Antibody Fv design against an ArsR family transcriptional regulator

The target is an ArsR family transcriptional regulator from Zavarzinia: MSGIAQAWTAALRITMLRLLEGLPGRAANESILTDGVRAYAIMASRDQIAAQLAWLDEAGLVTSEEVGGLTLATLTQRGVDVAQGIAQHPGVKRPSPKA

The starting Fv, numbered sequentially along each chain, is: VH: QVQLQESGPGLVKPSQTLSLSCTVSGGSVSGSRSIWSWIRQYPGKGLEWIGYILLAGFTIYNPSLKSRITISQHTSENQFSLKLNSVTVADTAVYYCARNGEGDISGLALDIWGQGTMVTVSS VL: QSVLTQPPSASGSPGQSVTISCTGTSSDVVYFRDISWYQHHPGKAPKLIISEVNPGPSGVPDRFSGSKSGNTASLTVSGLQAEDEAEYYCSSLDINHNLVFGGGTKLTVL

All structures and binding outcomes here are computed predictions, not measurements.

Trial 1. What do heavy-chain p.Arg33Met and light-chain p.Asn96Asp do to the starting baseline?

Result: The pair gives a poorer predicted binder. Methionine rests against target Glu21 but cannot form arginine's salt bridge, while aspartate keeps the hydrogen bond to target Asn29. The lost charge pairing may contribute, though neither mutation is tested alone.

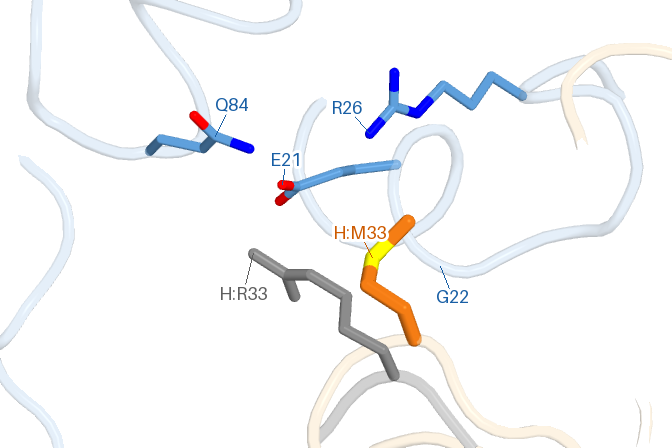
Heavy-chain p.Arg33Met near target Glu21, with the old side chain gray, the new one orange and target residues blue. These views use one predicted model apiece and draw its polar contacts as dashes; the text goes by what most predictions agree on, which may be fewer bonds.

Trial 2. How does heavy-chain p.Ile105Lys, in CDR-H3, fare?

Result: It comes out ahead in the prediction and becomes the baseline. Isoleucine lies against target Arg26, whereas lysine only grazes target Gly25, which heavy-chain Leu108 now also contacts. A polar side chain may suit this spot better than a hydrophobic one.

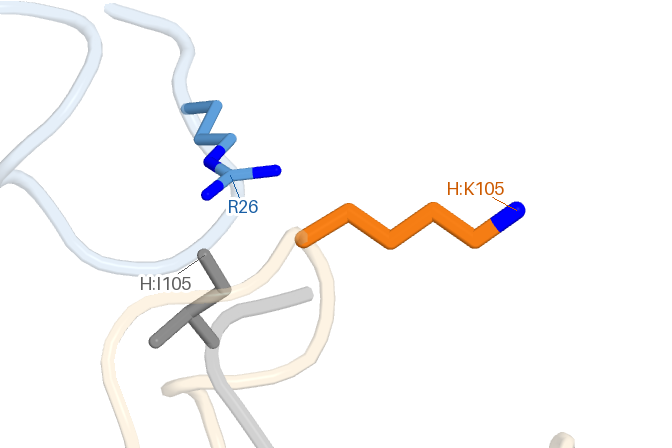
Heavy-chain p.Ile105Lys beside target Arg26.

Trial 3. What follows from heavy-chain p.Asn100Gly with light-chain p.His97Phe?

Result: The design is a poorer predicted binder. In CDR-L3, phenylalanine meets target Pro24, Ala27, Ala28 and Leu72 but cannot make histidine's hydrogen bond to the Ala27 backbone. That loss may matter, although glycine also gives up a faint contact with target Pro24.

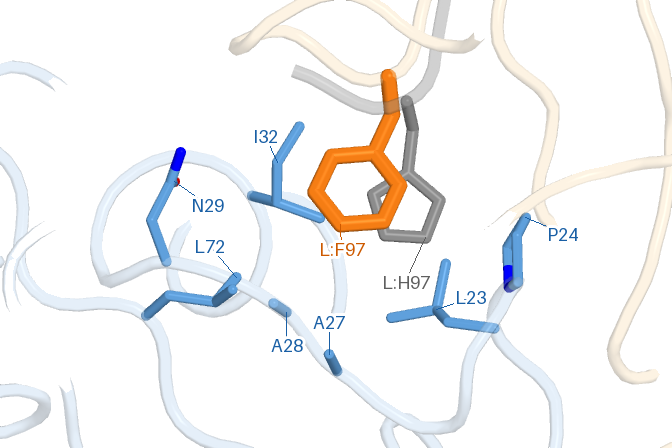
Light-chain p.His97Phe among target Pro24, Ala27, Ala28 and Leu72.

Trial 4. How do heavy-chain p.Asn100Tyr and light-chain p.Val30Phe compare with the baseline?

Result: They come out behind in the prediction. Tyrosine loses asparagine's marginal contact with target Pro24, and light-chain position 30 has no stable target contact before or after. The contacts do little to explain this.

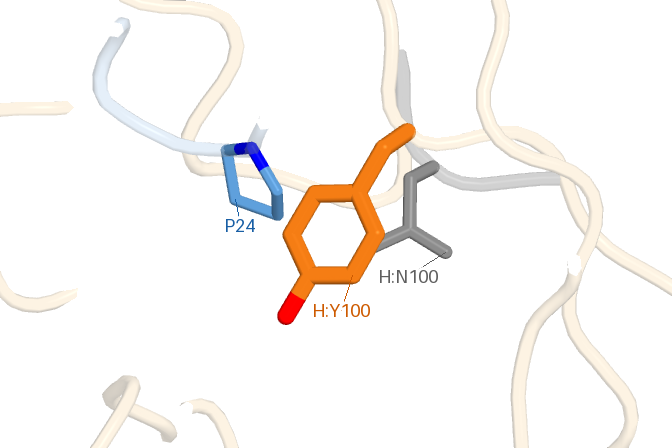
Heavy-chain p.Asn100Tyr near target Pro24.

Trial 5. What if light-chain p.Val30Phe is paired with heavy-chain p.Arg33Val?

Result: This too is a poorer predicted binder. The CDR-H1 arginine forms a salt bridge with target Glu21, despite lying near the like charge of target Arg26; valine makes no lasting contact. Light-chain Arg33 also loses its salt bridge to target Glu65, so weaker charge pairing is one possible cause.

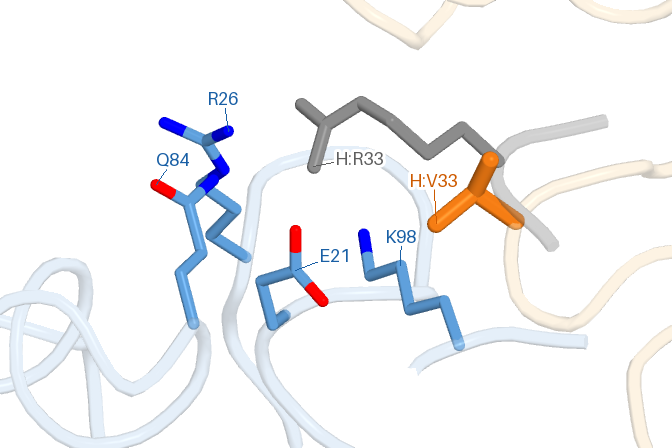
Heavy-chain p.Arg33Val with target Glu21 and Arg26.

Trial 6. Where do heavy-chain p.Arg33Lys and light-chain p.Asn96Ser land?

Result: The prediction puts them behind the baseline. Lysine keeps the charge but not the salt bridge to target Glu21, hinting that arginine's reach or shape matters. Serine only brushes target Asn29 and Ile32, and heavy-chain packing against target Leu19, Leu23 and Gly25 is reduced, so the cause is uncertain.

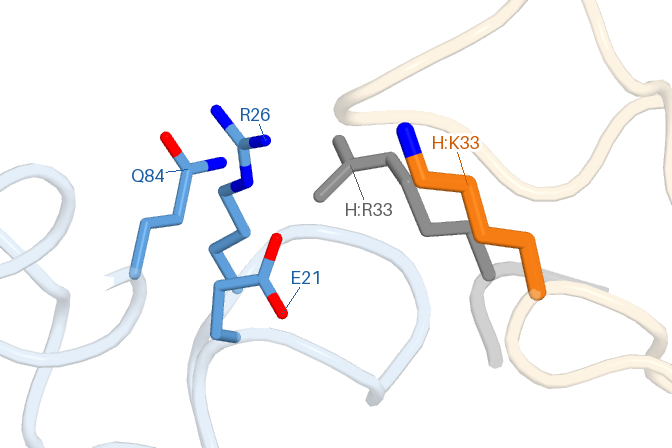
Heavy-chain p.Arg33Lys near target Glu21 and Arg26.

Trial 7. What does heavy-chain p.Ala56Arg do in CDR-H2?

Result: It comes out about level in the prediction and is not kept. Both side chains lean on target Tyr40. Arginine also approaches target Arg18, where repulsion could offset any benefit of a longer side chain.

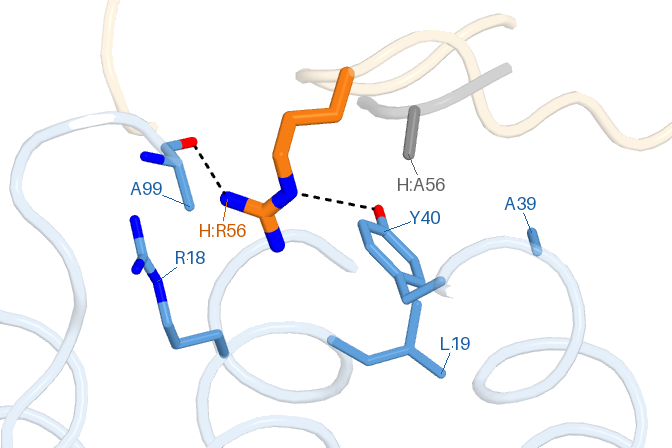
Heavy-chain p.Ala56Arg with target Arg18 and Tyr40.

Trial 8. How does heavy-chain p.Ile35His fare alongside light-chain p.Asn96Phe?

Result: Together they make a poorer predicted binder. Isoleucine covers target Leu23 and Pro24; histidine retains Pro24 and hydrogen-bonds to the target Gly22 backbone. Phenylalanine reaches target Leu70. These gains may not repay the lost hydrophobic packing and the loss of light-chain Arg33's salt bridge to target Glu65.

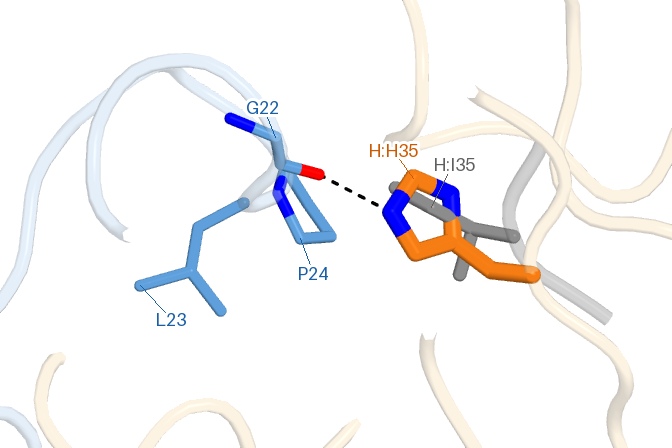
Heavy-chain p.Ile35His beside target Gly22, Leu23 and Pro24.

Trial 9. What is the effect of heavy-chain p.Phe58Leu with light-chain p.Ile95Gln?

Result: The design falls far behind in the prediction. The smaller leucine keeps contact with target Gly36 but loses Leu19. Glutamine preserves the backbone hydrogen bond to target Asn29 while shifting from target Leu70 to Val67. Either mutation could spoil the fit against these hydrophobic surfaces.

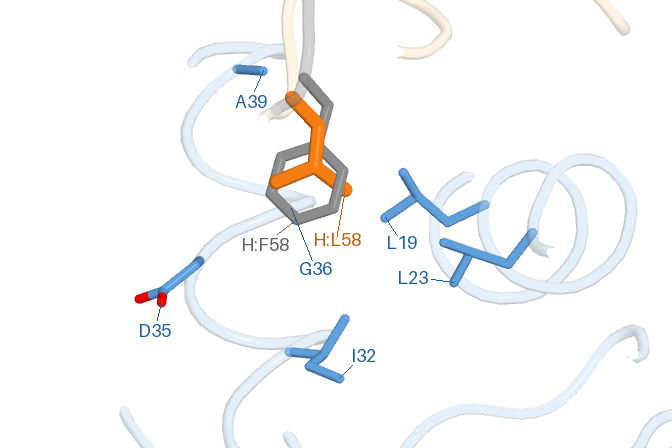
Heavy-chain p.Phe58Leu among target Leu19, Ile32 and Gly36.

Trial 10. How does the baseline respond to heavy-chain p.Lys105Asn?

Result: Predicted binding is about the same, and lysine stays. Asparagine lacks even lysine's glancing contact with target Gly25. This suggests that the gain in trial 2 comes from replacing isoleucine with something polar, rather than from positive charge.

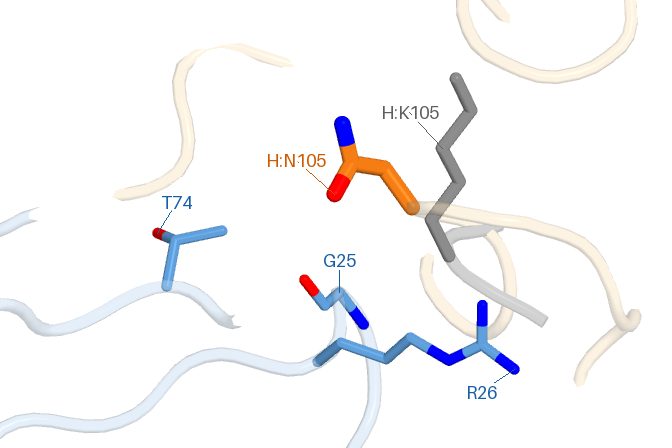
Heavy-chain p.Lys105Asn near target Gly25 and Arg26.

Trial 11. What happens with heavy-chain p.Gly31Ser and light-chain p.His97Asn?

Result: The design is a better predicted binder, and both mutations join the baseline. Asparagine keeps the hydrogen bond to the target Ala27 backbone while shedding histidine's packing against target Leu23 and Ile32. Given trial 3, that bond may matter more than bulk. Heavy-chain position 31 has no stable target contact either way, but serine could affect loop shape, so credit cannot be assigned.

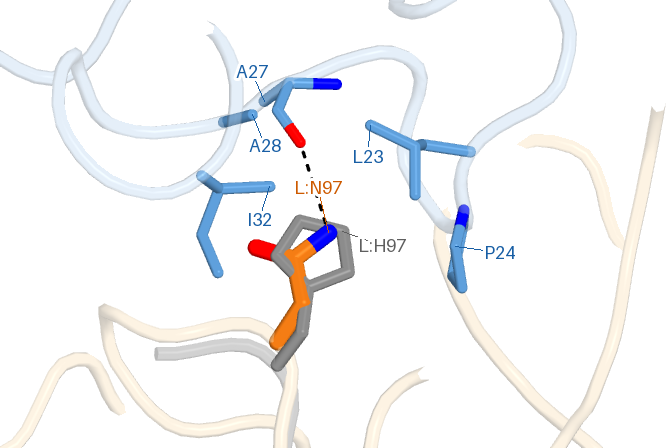
Light-chain p.His97Asn with target Leu23, Ala27 and Ile32.

Trial 12. How do heavy-chain p.Phe58Tyr and heavy-chain p.Ser106Leu perform?

Result: They give a much poorer predicted binder. Tyrosine keeps target Ile32 and Gly36, trades Asp35 for Leu19, and hydrogen-bonds to the Ile32 backbone. Leucine skims target Arg26 where serine skims Gly25. These contacts do not account for so large a drop.

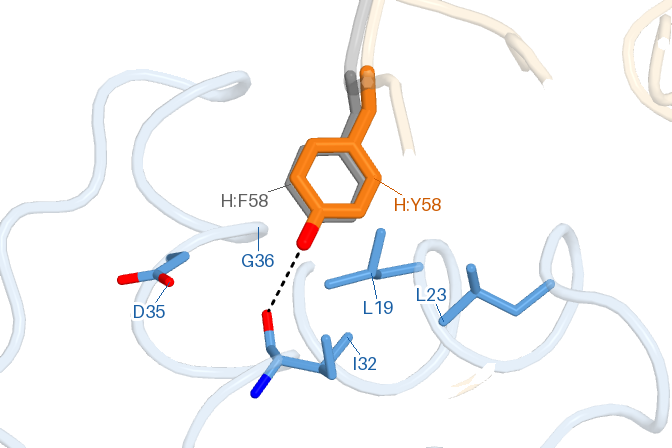
Heavy-chain p.Phe58Tyr among target Leu19, Ile32, Asp35 and Gly36.

Trial 13. What comes of heavy-chain p.Tyr52Asp plus light-chain p.Arg33Tyr?

Result: The pair comes out behind in the prediction. Aspartate loses the aromatic ring's packing against target Pro24. The new light-chain tyrosine rests on target Gly25 and Ala27 but lacks arginine's hydrogen bond to the Pro24 backbone. A looser hold on this proline is a plausible explanation.

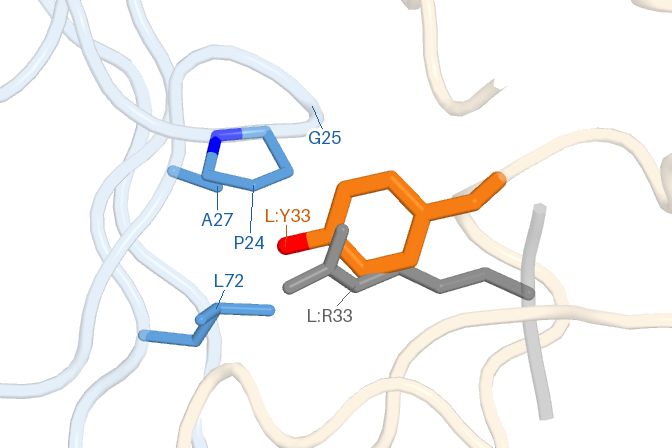
Light-chain p.Arg33Tyr beside target Pro24, Gly25 and Ala27.

Trial 14. Where does heavy-chain p.Ile60Asn, in CDR-H2, leave the design?

Result: It ends up far behind in the prediction. Isoleucine sits against Ile32 on a target helix, while asparagine makes no stable contact. Because the mutation stands alone, the drop belongs to this position and probably reflects lost hydrophobic packing.

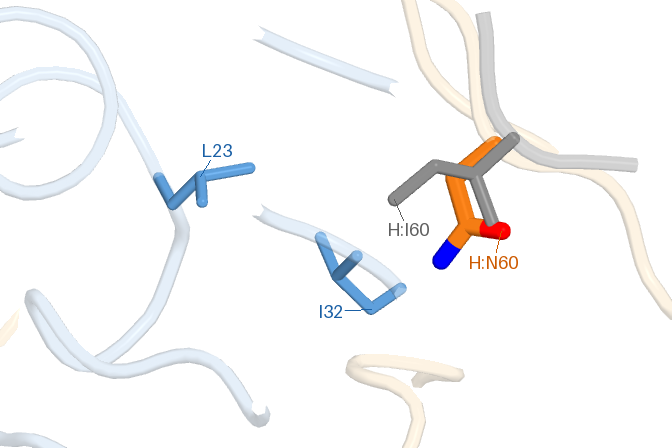
Heavy-chain p.Ile60Asn near target Leu23 and Ile32.

Trial 15. What do heavy-chain p.Leu55Asn and light-chain p.Tyr31Trp bring?

Result: The prediction is roughly unchanged, and neither is kept. Heavy-chain position 55 touches the target only lightly in both forms. In CDR-L1, tryptophan retains target Leu72 and exchanges Val67 for Gly25 and Ala27, suggesting room for either aromatic ring.

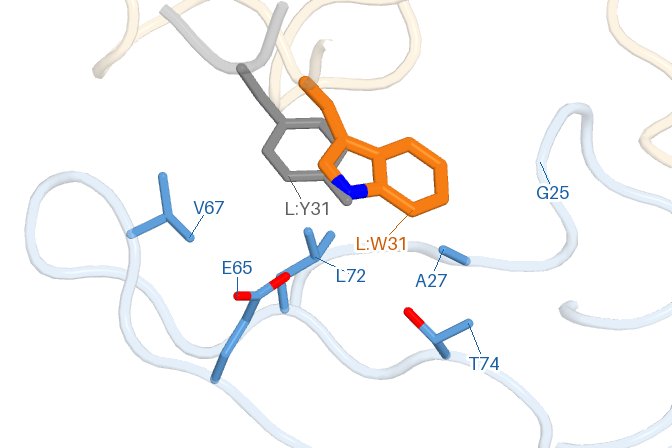
Light-chain p.Tyr31Trp with target Gly25, Ala27, Val67 and Leu72.

Trial 16. How does light-chain p.Arg33Lys fare with light-chain p.Asn96Leu?

Result: This is a far poorer predicted binder. Lysine loses the hydrogen bond to the target Pro24 backbone and merely grazes target Thr74. Leucine's nonpolar side chain cannot replace asparagine's hydrogen bond to target Asn29. Either loss, or both, may be responsible.

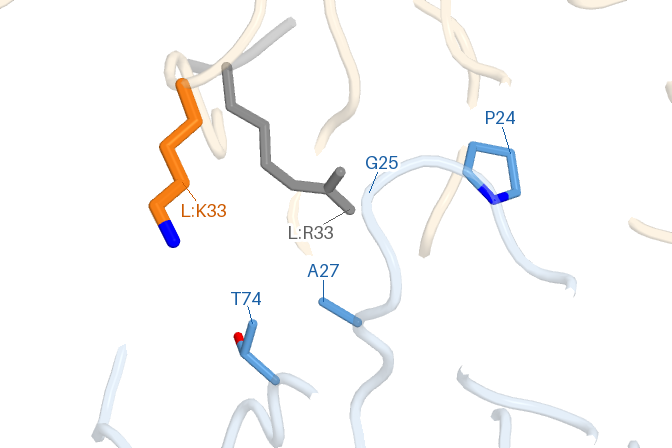
Light-chain p.Arg33Lys near target Pro24 and Thr74.

The best design overall is that of trial 11, a better predicted binder than the start, with a moderately confident modelled interface. It carries heavy-chain p.Gly31Ser and p.Ile105Lys and light-chain p.His97Asn: VH: QVQLQESGPGLVKPSQTLSLSCTVSGGSVSSSRSIWSWIRQYPGKGLEWIGYILLAGFTIYNPSLKSRITISQHTSENQFSLKLNSVTVADTAVYYCARNGEGDKSGLALDIWGQGTMVTVSS VL: QSVLTQPPSASGSPGQSVTISCTGTSSDVVYFRDISWYQHHPGKAPKLIISEVNPGPSGVPDRFSGSKSGNTASLTVSGLQAEDEAEYYCSSLDINNNLVFGGGTKLTVL

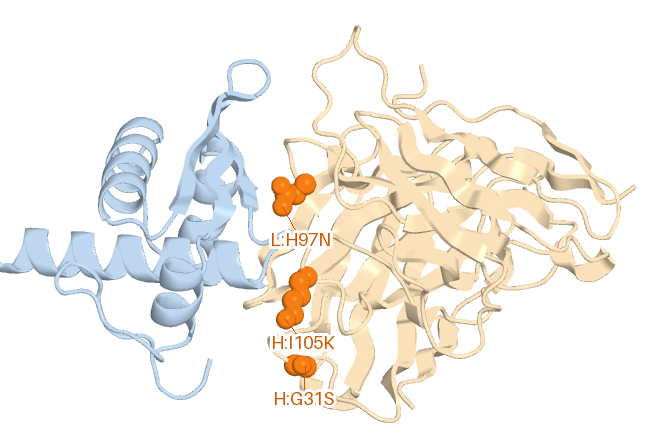
The final complex, with the target pale blue, the binder pale orange and side chains that differ from the start as orange spheres.

Against this target, the predictions favor hydrophobic packing on the helix bearing Ile32, supplied by heavy-chain Ile60 and Phe58. The evidence is clearest for Ile60; Phe58 is replaced only in paired trials. Around target Leu23 and Pro24, they favor aliphatic or aromatic side chains, as at heavy-chain Ile35 and Tyr52. Light-chain Tyr31 and Ile95 similarly cover target Val67, Leu70 and Leu72.

The predictions also favor light-chain side chains that make hydrogen bonds: Arg33 to the target Pro24 backbone, Asn96 to target Asn29, and Asn97 to the target Ala27 backbone. Heavy-chain position 105 does better with a polar residue. Heavy-chain Arg33 seems worth keeping, although its salt bridge is not among the final modelled contacts.

The changes to avoid, judging mostly from paired mutations, are making the packing positions polar, trading hydrogen bonds for bulk, and assuming that lysine can stand in for arginine or tyrosine for phenylalanine.